# Mutating an antibody against a YCII-related protein

The target is a YCII-related domain-containing protein from Ktedonobacteria, and the sequence used may be a single domain of it. Its site combines a helical stretch, a strand with its adjoining loop, and the C-terminal tail.

Target sequence: MLFAFFYTPGPNWLPGKSVNEQPLQHHVGYMLQQHAQGKVAIAGPLVDNAGGLNVFRTETLEEAQAIMAHDPAITQGVCVGEIHPWFPLIIADLPDANNVPGA

The binder is an antibody Fv with a heavy chain (HC) and a light chain (LC), each numbered sequentially.

Starting design: VH: QVQLKQSGPGLVAPSQSLSITCTVSGFSFTYSPFSWVRQPPGKGLEWLGVIWSSGSTDYNSALKSRLTISKDNSKSQVFLKMNSLQSEDTARYYCASSYFFLPYLLYWGQGTSVTVSA VL: DVLMTQSPLSLPVSLGDQASISCRSSQSYDPPVTLLYLEWYLQKPGQSPKLLIYKASNRASGVPNRFSGSGSGTDFTLKISRVEAEDLGVYYCFQSWETPYTFGGGTKLEIK

Co-folded model of the target and the binder:
């Protein structure tokens, strides 16, 4: 099943700073570990600095809730998060870091 | 087509200030960070700083007290100001842009040659 | 600040040779994260730098497959399997995982 994780600024989000400036390196490391386990479908920051959107592939909501509960973005208070079960009704080719225009 | 066009003076007296403008076209200016990089003659590249999409900045630690990076979203322009120039500040100055959140310097300006002479 | 140390400073080659350029960082946080934000740039004579490799091993658009990047921990390598004349210039590694961002000192690839 797929679960959408909506991240928004939490208590320790640096006000007036971009996503790039937030203390999220432990979160990035955590996401890379989840990706290596095959649990990440898509992940990335919102470019208007409103937070982030990650989609996880897990068997249960309980597993998805455990992933968010251990996420350093959440445990360190940089973000708050919401989980919603998600169905990919329409799928198209997406741009990613490997397909940046003009790169 | 993405272009970063630079303007600014080529010759600067010691202890004066440098101002360079980078004008960006063909690119989503508002949501992208912009960096400045310099290269002294015959030497390597030195990162000077970045202005984030939020308008916040980070600078090279050794130069922070003399640097100001700013931007104007309505004109798609990024500005470098550097105070108290000395001979060791003689270099070619580049603006460069990342694509949205991506940290790498994808598009580069042509560079502005700056000479600080006594 | 993260220091990036490149070697060699100058790499004379014959056309068709394999070339290998090394870059070492003074710090490593999480190896997967550092690989995500490690880049290589090529500056040909009289030109602006151009992105060659991003995420330690991904080739930028238009970069031939004779270029490959790798790395682990603090040690990163750029390889060119068969050097061509268009590959000549100065190669820089660059870390973009922690501000202030820093370049390596450069490696000049030149014909011997």
């Amino acid at each position: 099943m797929l679960f959408a994780f909506f991240y928004t600024p939490g208590p320790n989000w640096l006000p007036g700073k971009s996503v790039n400036e937030q203390p999220l390196q432990h979160h990035v490391g955590y996401m890379l570990q989840q990706h290596a386990q095959g649990k990440v479908a898509i992940a990335g920051p919102l470019v208007d600095n409103a937070g982030g959107l990650n989609v996880f592939r897990t068997e249960t909501l309980e597993e998805a809730q455990a992933i968010m509960a251990h996420d350093p973005a959440i445990t360190q208070g940089v973000c708050v998060g919401e989980i919603h079960p998600w169905f990919p009704l329409i799928i198209a080719d997406l741009p990613d870091a490997n397909n940046v225009p003009g790169a | 087509q993405v272009q970063l066009k630079q303007s600014g003076p080529g010759l600067v007296a010691p202890s004066q200030s440098l101002s360079i403008t980078c004008t960006v076209s063909g690119f989503s200016f508002t949501y992208s960070p912009f960096s400045w990089v310099r290269q002294p003659p015959g030497k390597g590249l030195e990162w000077l700083g970045v202005i984030w999409s939020s308008g916040s900045t980070d600078y090279n630690s050794a130069l922070k007290s003399r640097l100001t990076i700013s931007k104007d979203n309505s004109k798609s322009q990024v500005f470098l100001k550097m105070n108290s120039l000395q001979s060791e500040d003689t270099a070619r100055y580049y603006c460069a842009s990342s694509y949205f959140f991506l940290p790498y310097l994808l598009y580069w300006g042509q560079g502005t040659s700056v000479t600080v002479s006594a | 600040d993260v220091l990036m140390t490149q070697s060699p400073l100058s790499l004379p080659v014959s056309l068709g040779d394999q070339a290998s350029i090394s870059c070492r960082s003074s710090q490593s946080y999480d190896p997967p994260v550092t690989l995500l934000y490690l880049e290589w740039y090529l500056q040909k004579p009289g030109q602006s730098p151009k992105l060659l490799i991003y995420k330690a091993s991904n080739r930028a658009s238009g970069v031939p497959n004779r270029f490959s990047g790798s790395g682990s921990g603090t040690d990163f390598t750029l390889k060119i399997s068969r050097v061509e004349a268009e590959d000549l210039g100065v190669y820089y590694c660059f870390q973009s995982w922690e501000t202030p961002y820093t370049f390596g000192g450069g490696t000049k690839l030149e014909i011997k």

Every structure and every effect on binding described here is computed, not measured. Each mutant is built on and compared with the template, meaning the best design so far.

## The heavy-chain loops and their light-chain neighbors

Q: What does HC S53L do?

A: It is predicted to weaken binding greatly. HC Ser53, in CDR-H2, hydrogen-bonds to target Asn49, and a leucine side chain cannot. This polar spot may reject a larger, greasy residue, but the mutant cannot be placed reliably on the target, so its contacts are unknown.

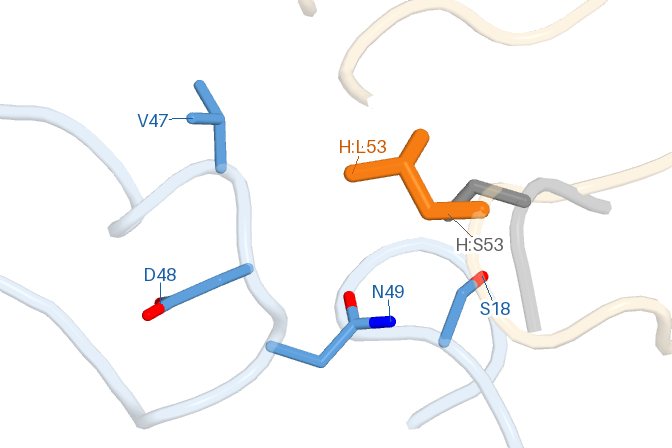
HC S53L near target Ser18, Val47, Asp48 and Asn49, with the old side chain gray, the new one orange and target residues blue. Throughout, dashed lines are the polar contacts of just the one model drawn; the discussion ignores those that don't recur across predictions.

Q: How does HC F100P, in CDR-H3, fare?

A: It ranks about level with the template, which is kept. Proline rests against target Val47 as phenylalanine does. Elsewhere, LC Tyr29 gains contact with target Gln25, while HC Tyr104 loses its hydrogen bond to the backbone of target Ala97, changes that may offset each other.

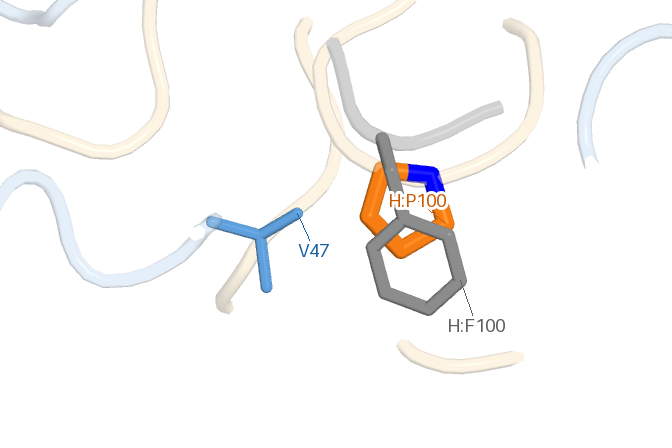
HC F100P beside target Val47.

Q: What follows from LC D30E + A60D + S61F?

A: The combination is computed to be highly unfavorable. LC Asp30 in CDR-L1 only grazes target His26, and the two CDR-L2 residues have no lasting contact. The mutant yields no trustworthy binding arrangement, and the old contacts do not explain why.

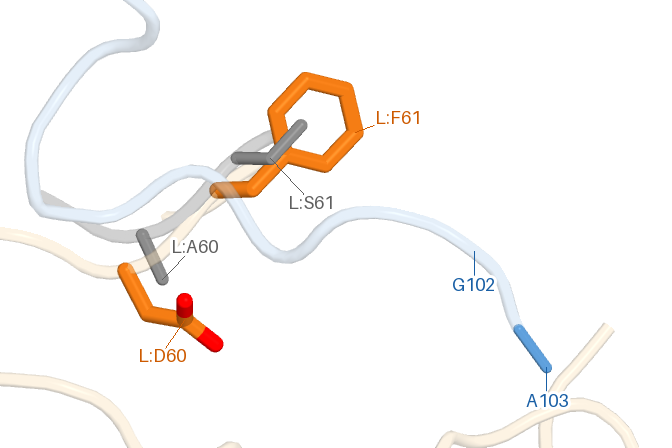
LC S61F + A60D with target Gly102 and Ala103.

Q: Where does HC S54G + LC Y29I + LC E98M rank?

A: Far lower. HC Ser54 lies against target Lys17 and Ser18 and hydrogen-bonds to the latter's backbone, whereas neither LC residue steadily engages the target. Glycine removes the hydroxyl and may loosen CDR-H2, but the mutant's placement is uncertain and no single mutation can be blamed.

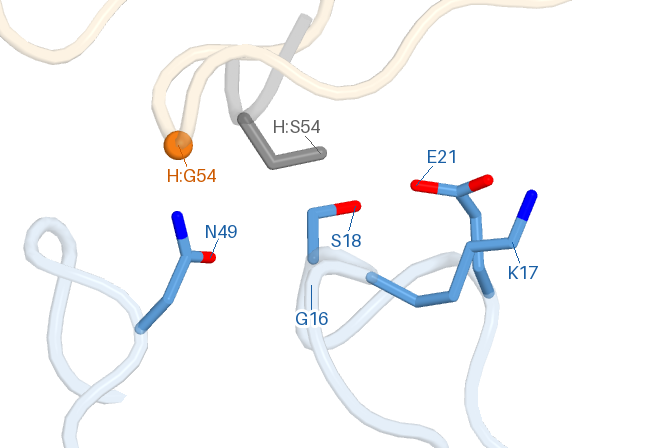
HC S54G among target Lys17, Ser18, Glu21 and Asn49.

Q: What is the effect of HC S53D + HC F100Y + LC L36F?

A: This mutant is predicted to strengthen binding and becomes the template. HC Asp53 keeps the hydrogen bond to target Asn49 and adds one to target Ser18, plausibly because a carboxylate can accept bonds at both oxygens. LC Phe36 packs against target Leu32, where leucine only skimmed target Val28. HC Tyr100 touches target Val47 more lightly than phenylalanine did, while HC Phe101 now leans on that valine. Any of the three mutations could contribute.

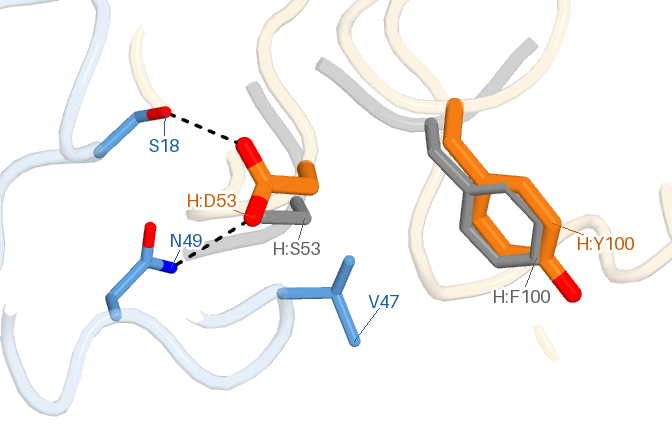
HC S53D + F100Y with target Ser18, Val47 and Asn49.

## CDR-H3 between the target's loop and tail

Q: What does HC Y100P do in this template?

A: It is computed to be unfavorable. Proline sits more firmly on target Val47 than tyrosine does, but HC Phe101 loses that valine. Hydrogen bonds also disappear between HC Tyr107 and the backbone of target Pro101, and between LC Tyr54 and target Asp96. Since proline is neutral in the starting design, its cost seems to depend on the residue replaced or on the surroundings.

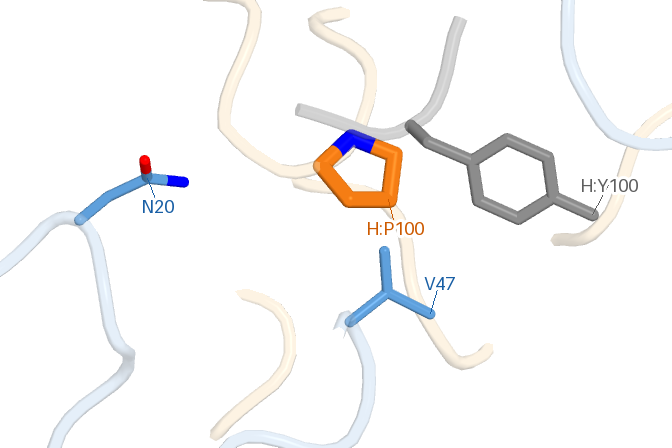
HC Y100P near target Asn20 and Val47.

Q: How does HC Y99R + Y100R + Y107R compare?

A: It ranks lower. HC Tyr99 covers target Val100 and Pro101, whereas arginine turns to target Ala97 and Asn98. HC Arg100 gains hydrogen bonds with target Asn20 and Val47, but HC Arg107 abandons target Pro101, and the antibody shifts. The new polar contacts apparently do not make up for aromatic rings on the nonpolar part of the tail.

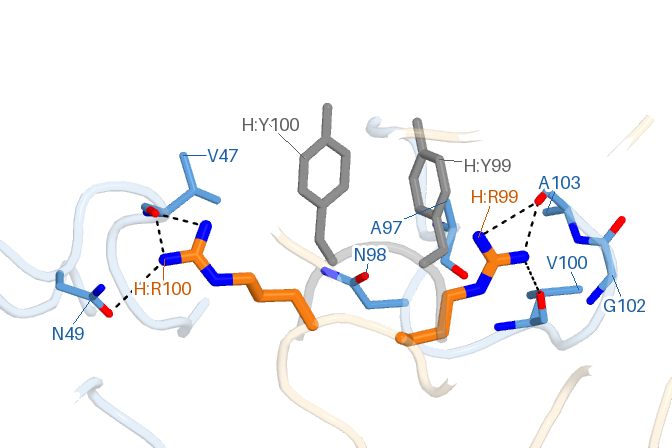
HC Y99R + Y100R with target Val47, Ala97, Asn98 and Val100.

## The light-chain loops and CDR-H1

Q: Does LC D30N change the prediction?

A: Hardly, and it is not carried forward. Aspartate brushes target His26 and Gly29, and asparagine only the glycine. HC Tyr104 regains its bond to the backbone of target Ala97 as LC Tyr29 leaves target Gln25. The charge at this peripheral position appears dispensable.

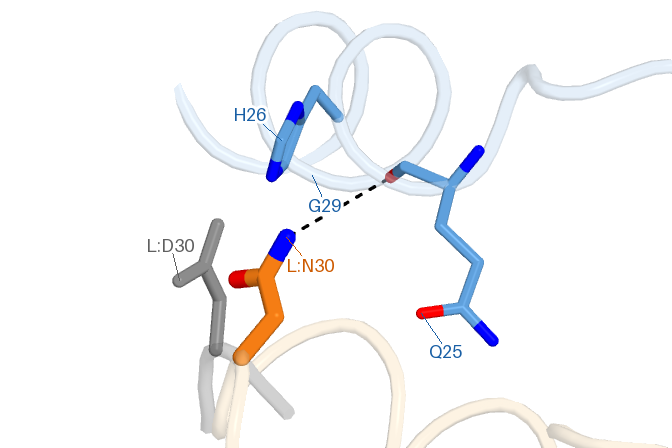
LC D30N near target Gln25, His26 and Gly29.

Q: What about LC R59G, in CDR-L2?

A: Predicted binding is essentially unchanged, so the template stays. Arginine and glycine both hydrogen-bond to target Asn98 through their own backbone, which probably explains why the side chain can go.

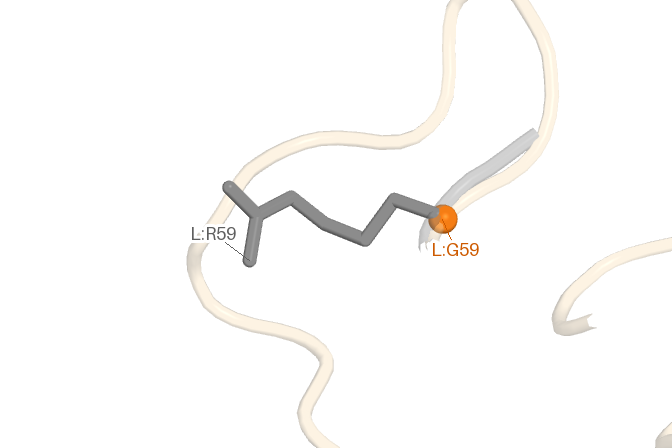
LC R59G, with no target residue near enough to show.

Q: How does LC W97L, in CDR-L3, rank?

A: About the same, and it is not adopted. Tryptophan has no stable target contact, and leucine just reaches target Gln25. Some tail contacts lapse, including that of HC Tyr104 with target Ala97, without an evident cost.

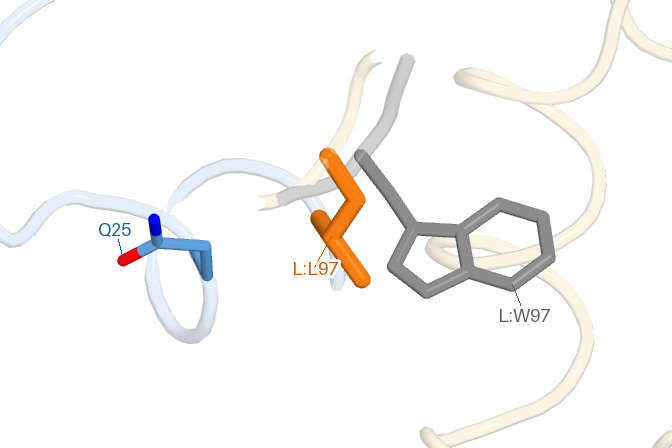
LC W97L beside target Gln25.

Q: What results from HC Y31S + HC Y99R + LC W97F?

A: The set is predicted to weaken binding. HC Tyr31, in CDR-H1, lies across target Val47 and Asp48, which the short serine does not engage. HC Arg99 retains target Pro101 but not Val100, and LC Phe97 merely grazes target Gln25. Because LC position 97 tolerates leucine, the lost tyrosines are the likelier cause.

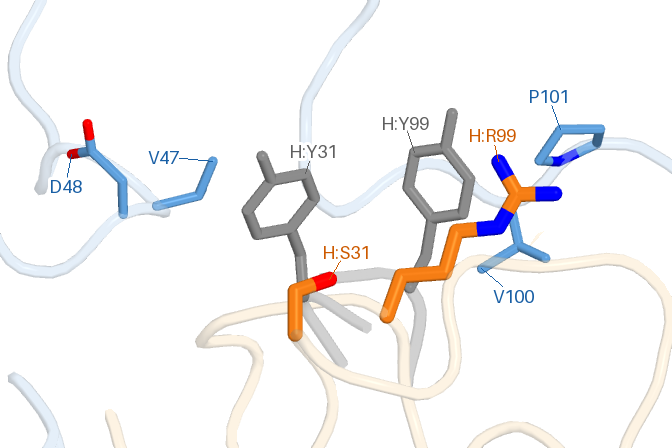
HC Y99R + Y31S with target Val47, Asp48, Val100 and Pro101.

Q: What does LC P32L, in CDR-L1, do?

A: It is computed to be favorable, and this mutant becomes the template. Proline contacts target Leu32, while the new leucine packs against both target Leu32 and Gln33. With no other mutation involved, a reasonable inference is that the longer nonpolar side chain covers more of the helix, though freeing the backbone from proline may also help.

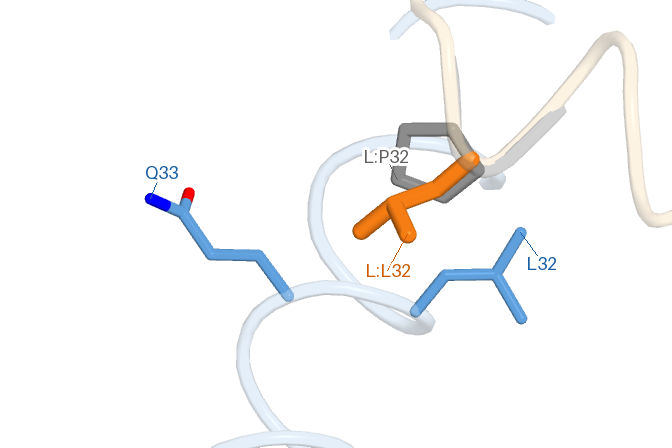
LC P32L against target Leu32 and Gln33.

## CDR-H3 and the flanking CDR-H1 and CDR-L1 contacts

Q: Where does HC Y99L + HC Y100P + LC L38F rank?

A: Lower than the template. HC Leu99 gives up the tyrosine's packing with target Val100 and Pro101 for glancing contact with target Ala97 and Asn98. HC Pro100 keeps target Val47 and adds a backbone hydrogen bond to target Asn20, while LC position 38 stays out of contact. Hydrophobicity alone may be insufficient at HC position 99, although the proline is already unfavorable by itself in the previous template.

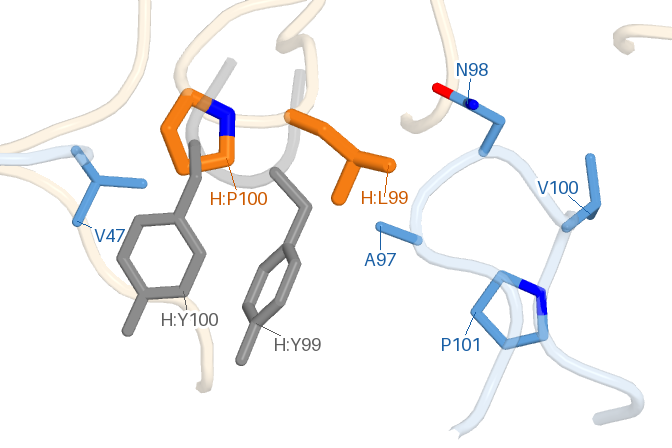
HC Y99L + Y100P with target Val47, Ala97, Asn98, Val100 and Pro101.

Q: How does HC Y31G + Y99R + Y104M fare?

A: These mutations are predicted to weaken binding. Neither HC Gly31 nor HC Arg99 holds a steady contact, and HC Met104 meets target Val100 in place of Ala97. The antibody moves, and HC Tyr107 loses its bond to target Pro101. Removing rings from both the loop and tail patches may leave it poorly anchored.

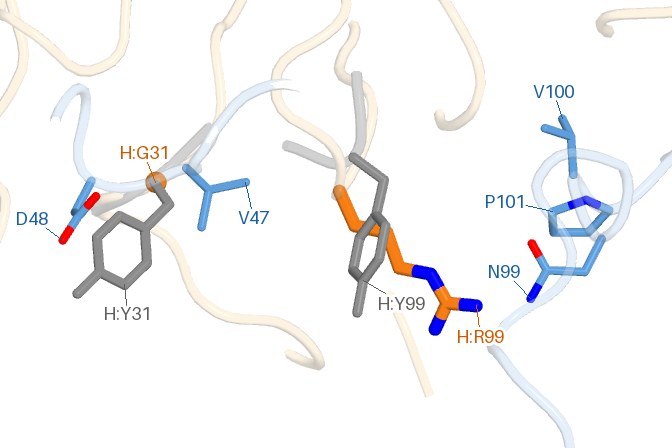
HC Y99R + Y31G near target Val47, Asp48, Val100 and Pro101.

Q: What is the outcome of HC Y104L + HC L106W + LC V33I?

A: It is computed to be unfavorable. HC Leu104 loses target Ala97, although HC Trp106 covers target Ala97 and Val100, much more than leucine did. LC Ile33 trades target Val28 and Leu32 for Gln25 and Gly29, arguably poorer partners for a nonpolar side chain. HC Trp52 also leaves target Ser18, so the cause cannot be singled out.

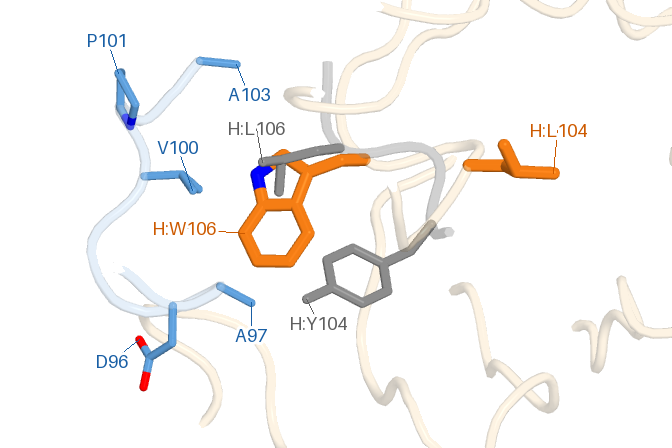
HC L106W + Y104L with target Asp96, Ala97, Val100 and Pro101.

Q: What happens with HC D53S + HC Y99R + LC L32F?

A: The mutant ranks lower. HC Ser53 bonds to target Asn49 but, unlike aspartate, not to Ser18, and HC Arg99 loses hold of the tail. LC Phe32 extends the helix contact to target Ala36. The HC losses may outweigh that addition, but the phenylalanine's own effect is unknown.

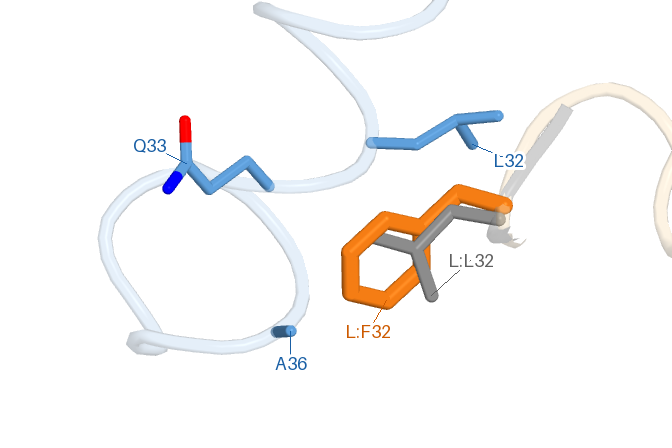
LC L32F against target Leu32, Gln33 and Ala36.

Q: What does LC Y37Q do?

A: It is predicted to weaken binding. This CDR-L1 tyrosine only skims target Val28, and glutamine makes no steady contact, while new hydrogen bonds appear elsewhere to target Asn20 and Gln25. The contacts do not explain the result; perhaps the ring supports the antibody's own loops.

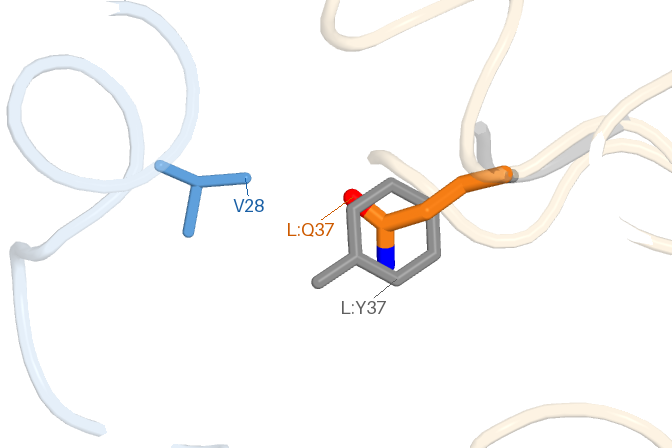
LC Y37Q near target Val28.

Q: How does HC Y31D + Y99R + P103D compare with the template?

A: It ranks lower. HC Asp31 loses target Val47 and Asp48, and may be repelled by the latter. HC Arg99 exchanges the tyrosine's packing for a faint touch on target Ala103, and HC Asp103, replacing a proline with no steady contact, scarcely reaches target Asn20. The antibody shifts, and HC Tyr104 and Tyr107 lose tail contacts too.

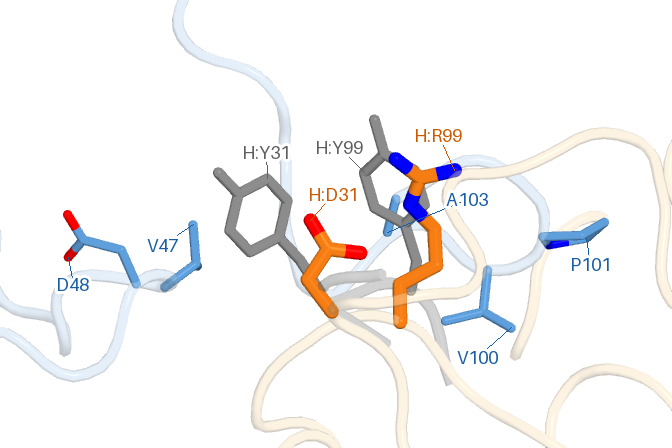
HC Y99R + Y31D with target Val47, Asp48, Val100, Pro101 and Ala103.

## The whole interface

The best design carries HC S53D + HC F100Y + LC P32L + LC L36F. It ranks far higher than the start, and its interface is predicted with moderate confidence.

Final design: VH: QVQLKQSGPGLVAPSQSLSITCTVSGFSFTYSPFSWVRQPPGKGLEWLGVIWDSGSTDYNSALKSRLTISKDNSKSQVFLKMNSLQSEDTARYYCASSYYFLPYLLYWGQGTSVTVSA VL: DVLMTQSPLSLPVSLGDQASISCRSSQSYDPLVTLFYLEWYLQKPGQSPKLLIYKASNRASGVPNRFSGSGSGTDFTLKISRVEAEDLGVYYCFQSWETPYTFGGGTKLEIK

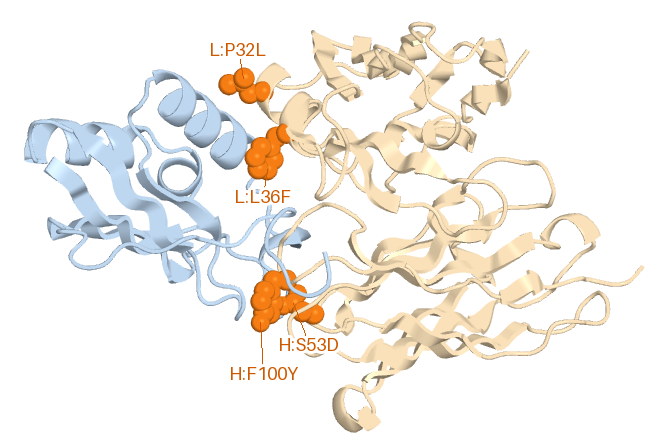
The final complex, with the target pale blue, the binder pale orange and side chains that differ from the start as orange spheres.

On the target's helix, the predictions favor nonpolar CDR-L1 side chains. LC Leu32, Val33 and Phe36 gather around target Leu32, and LC P32L is the only gain traced to one mutation. At the polar patch of target Lys17, Ser18, Glu21 and Asn49, they favor small hydrogen-bonding residues, HC Asp53, Ser54 and Ser56, beside the ring of HC Trp52.

Aromatic residues carry most of the remaining modelled interface. HC Tyr31 and Tyr100 meet target Val47, and HC Phe101 covers target Val19 and Pro45. HC Tyr99, Tyr104 and Tyr107 hold the tail together with LC Tyr54, helped by LC Ser61.

The predictions argue against leucine at HC position 53, proline in place of HC Tyr100, and glutamine at LC position 37. Every mutant that replaces HC Tyr31 or Tyr99 also ranks lower, though neither is mutated alone. They leave room for asparagine at LC position 30, glycine at LC 59 and leucine at LC 97, where the side chains contribute little contact.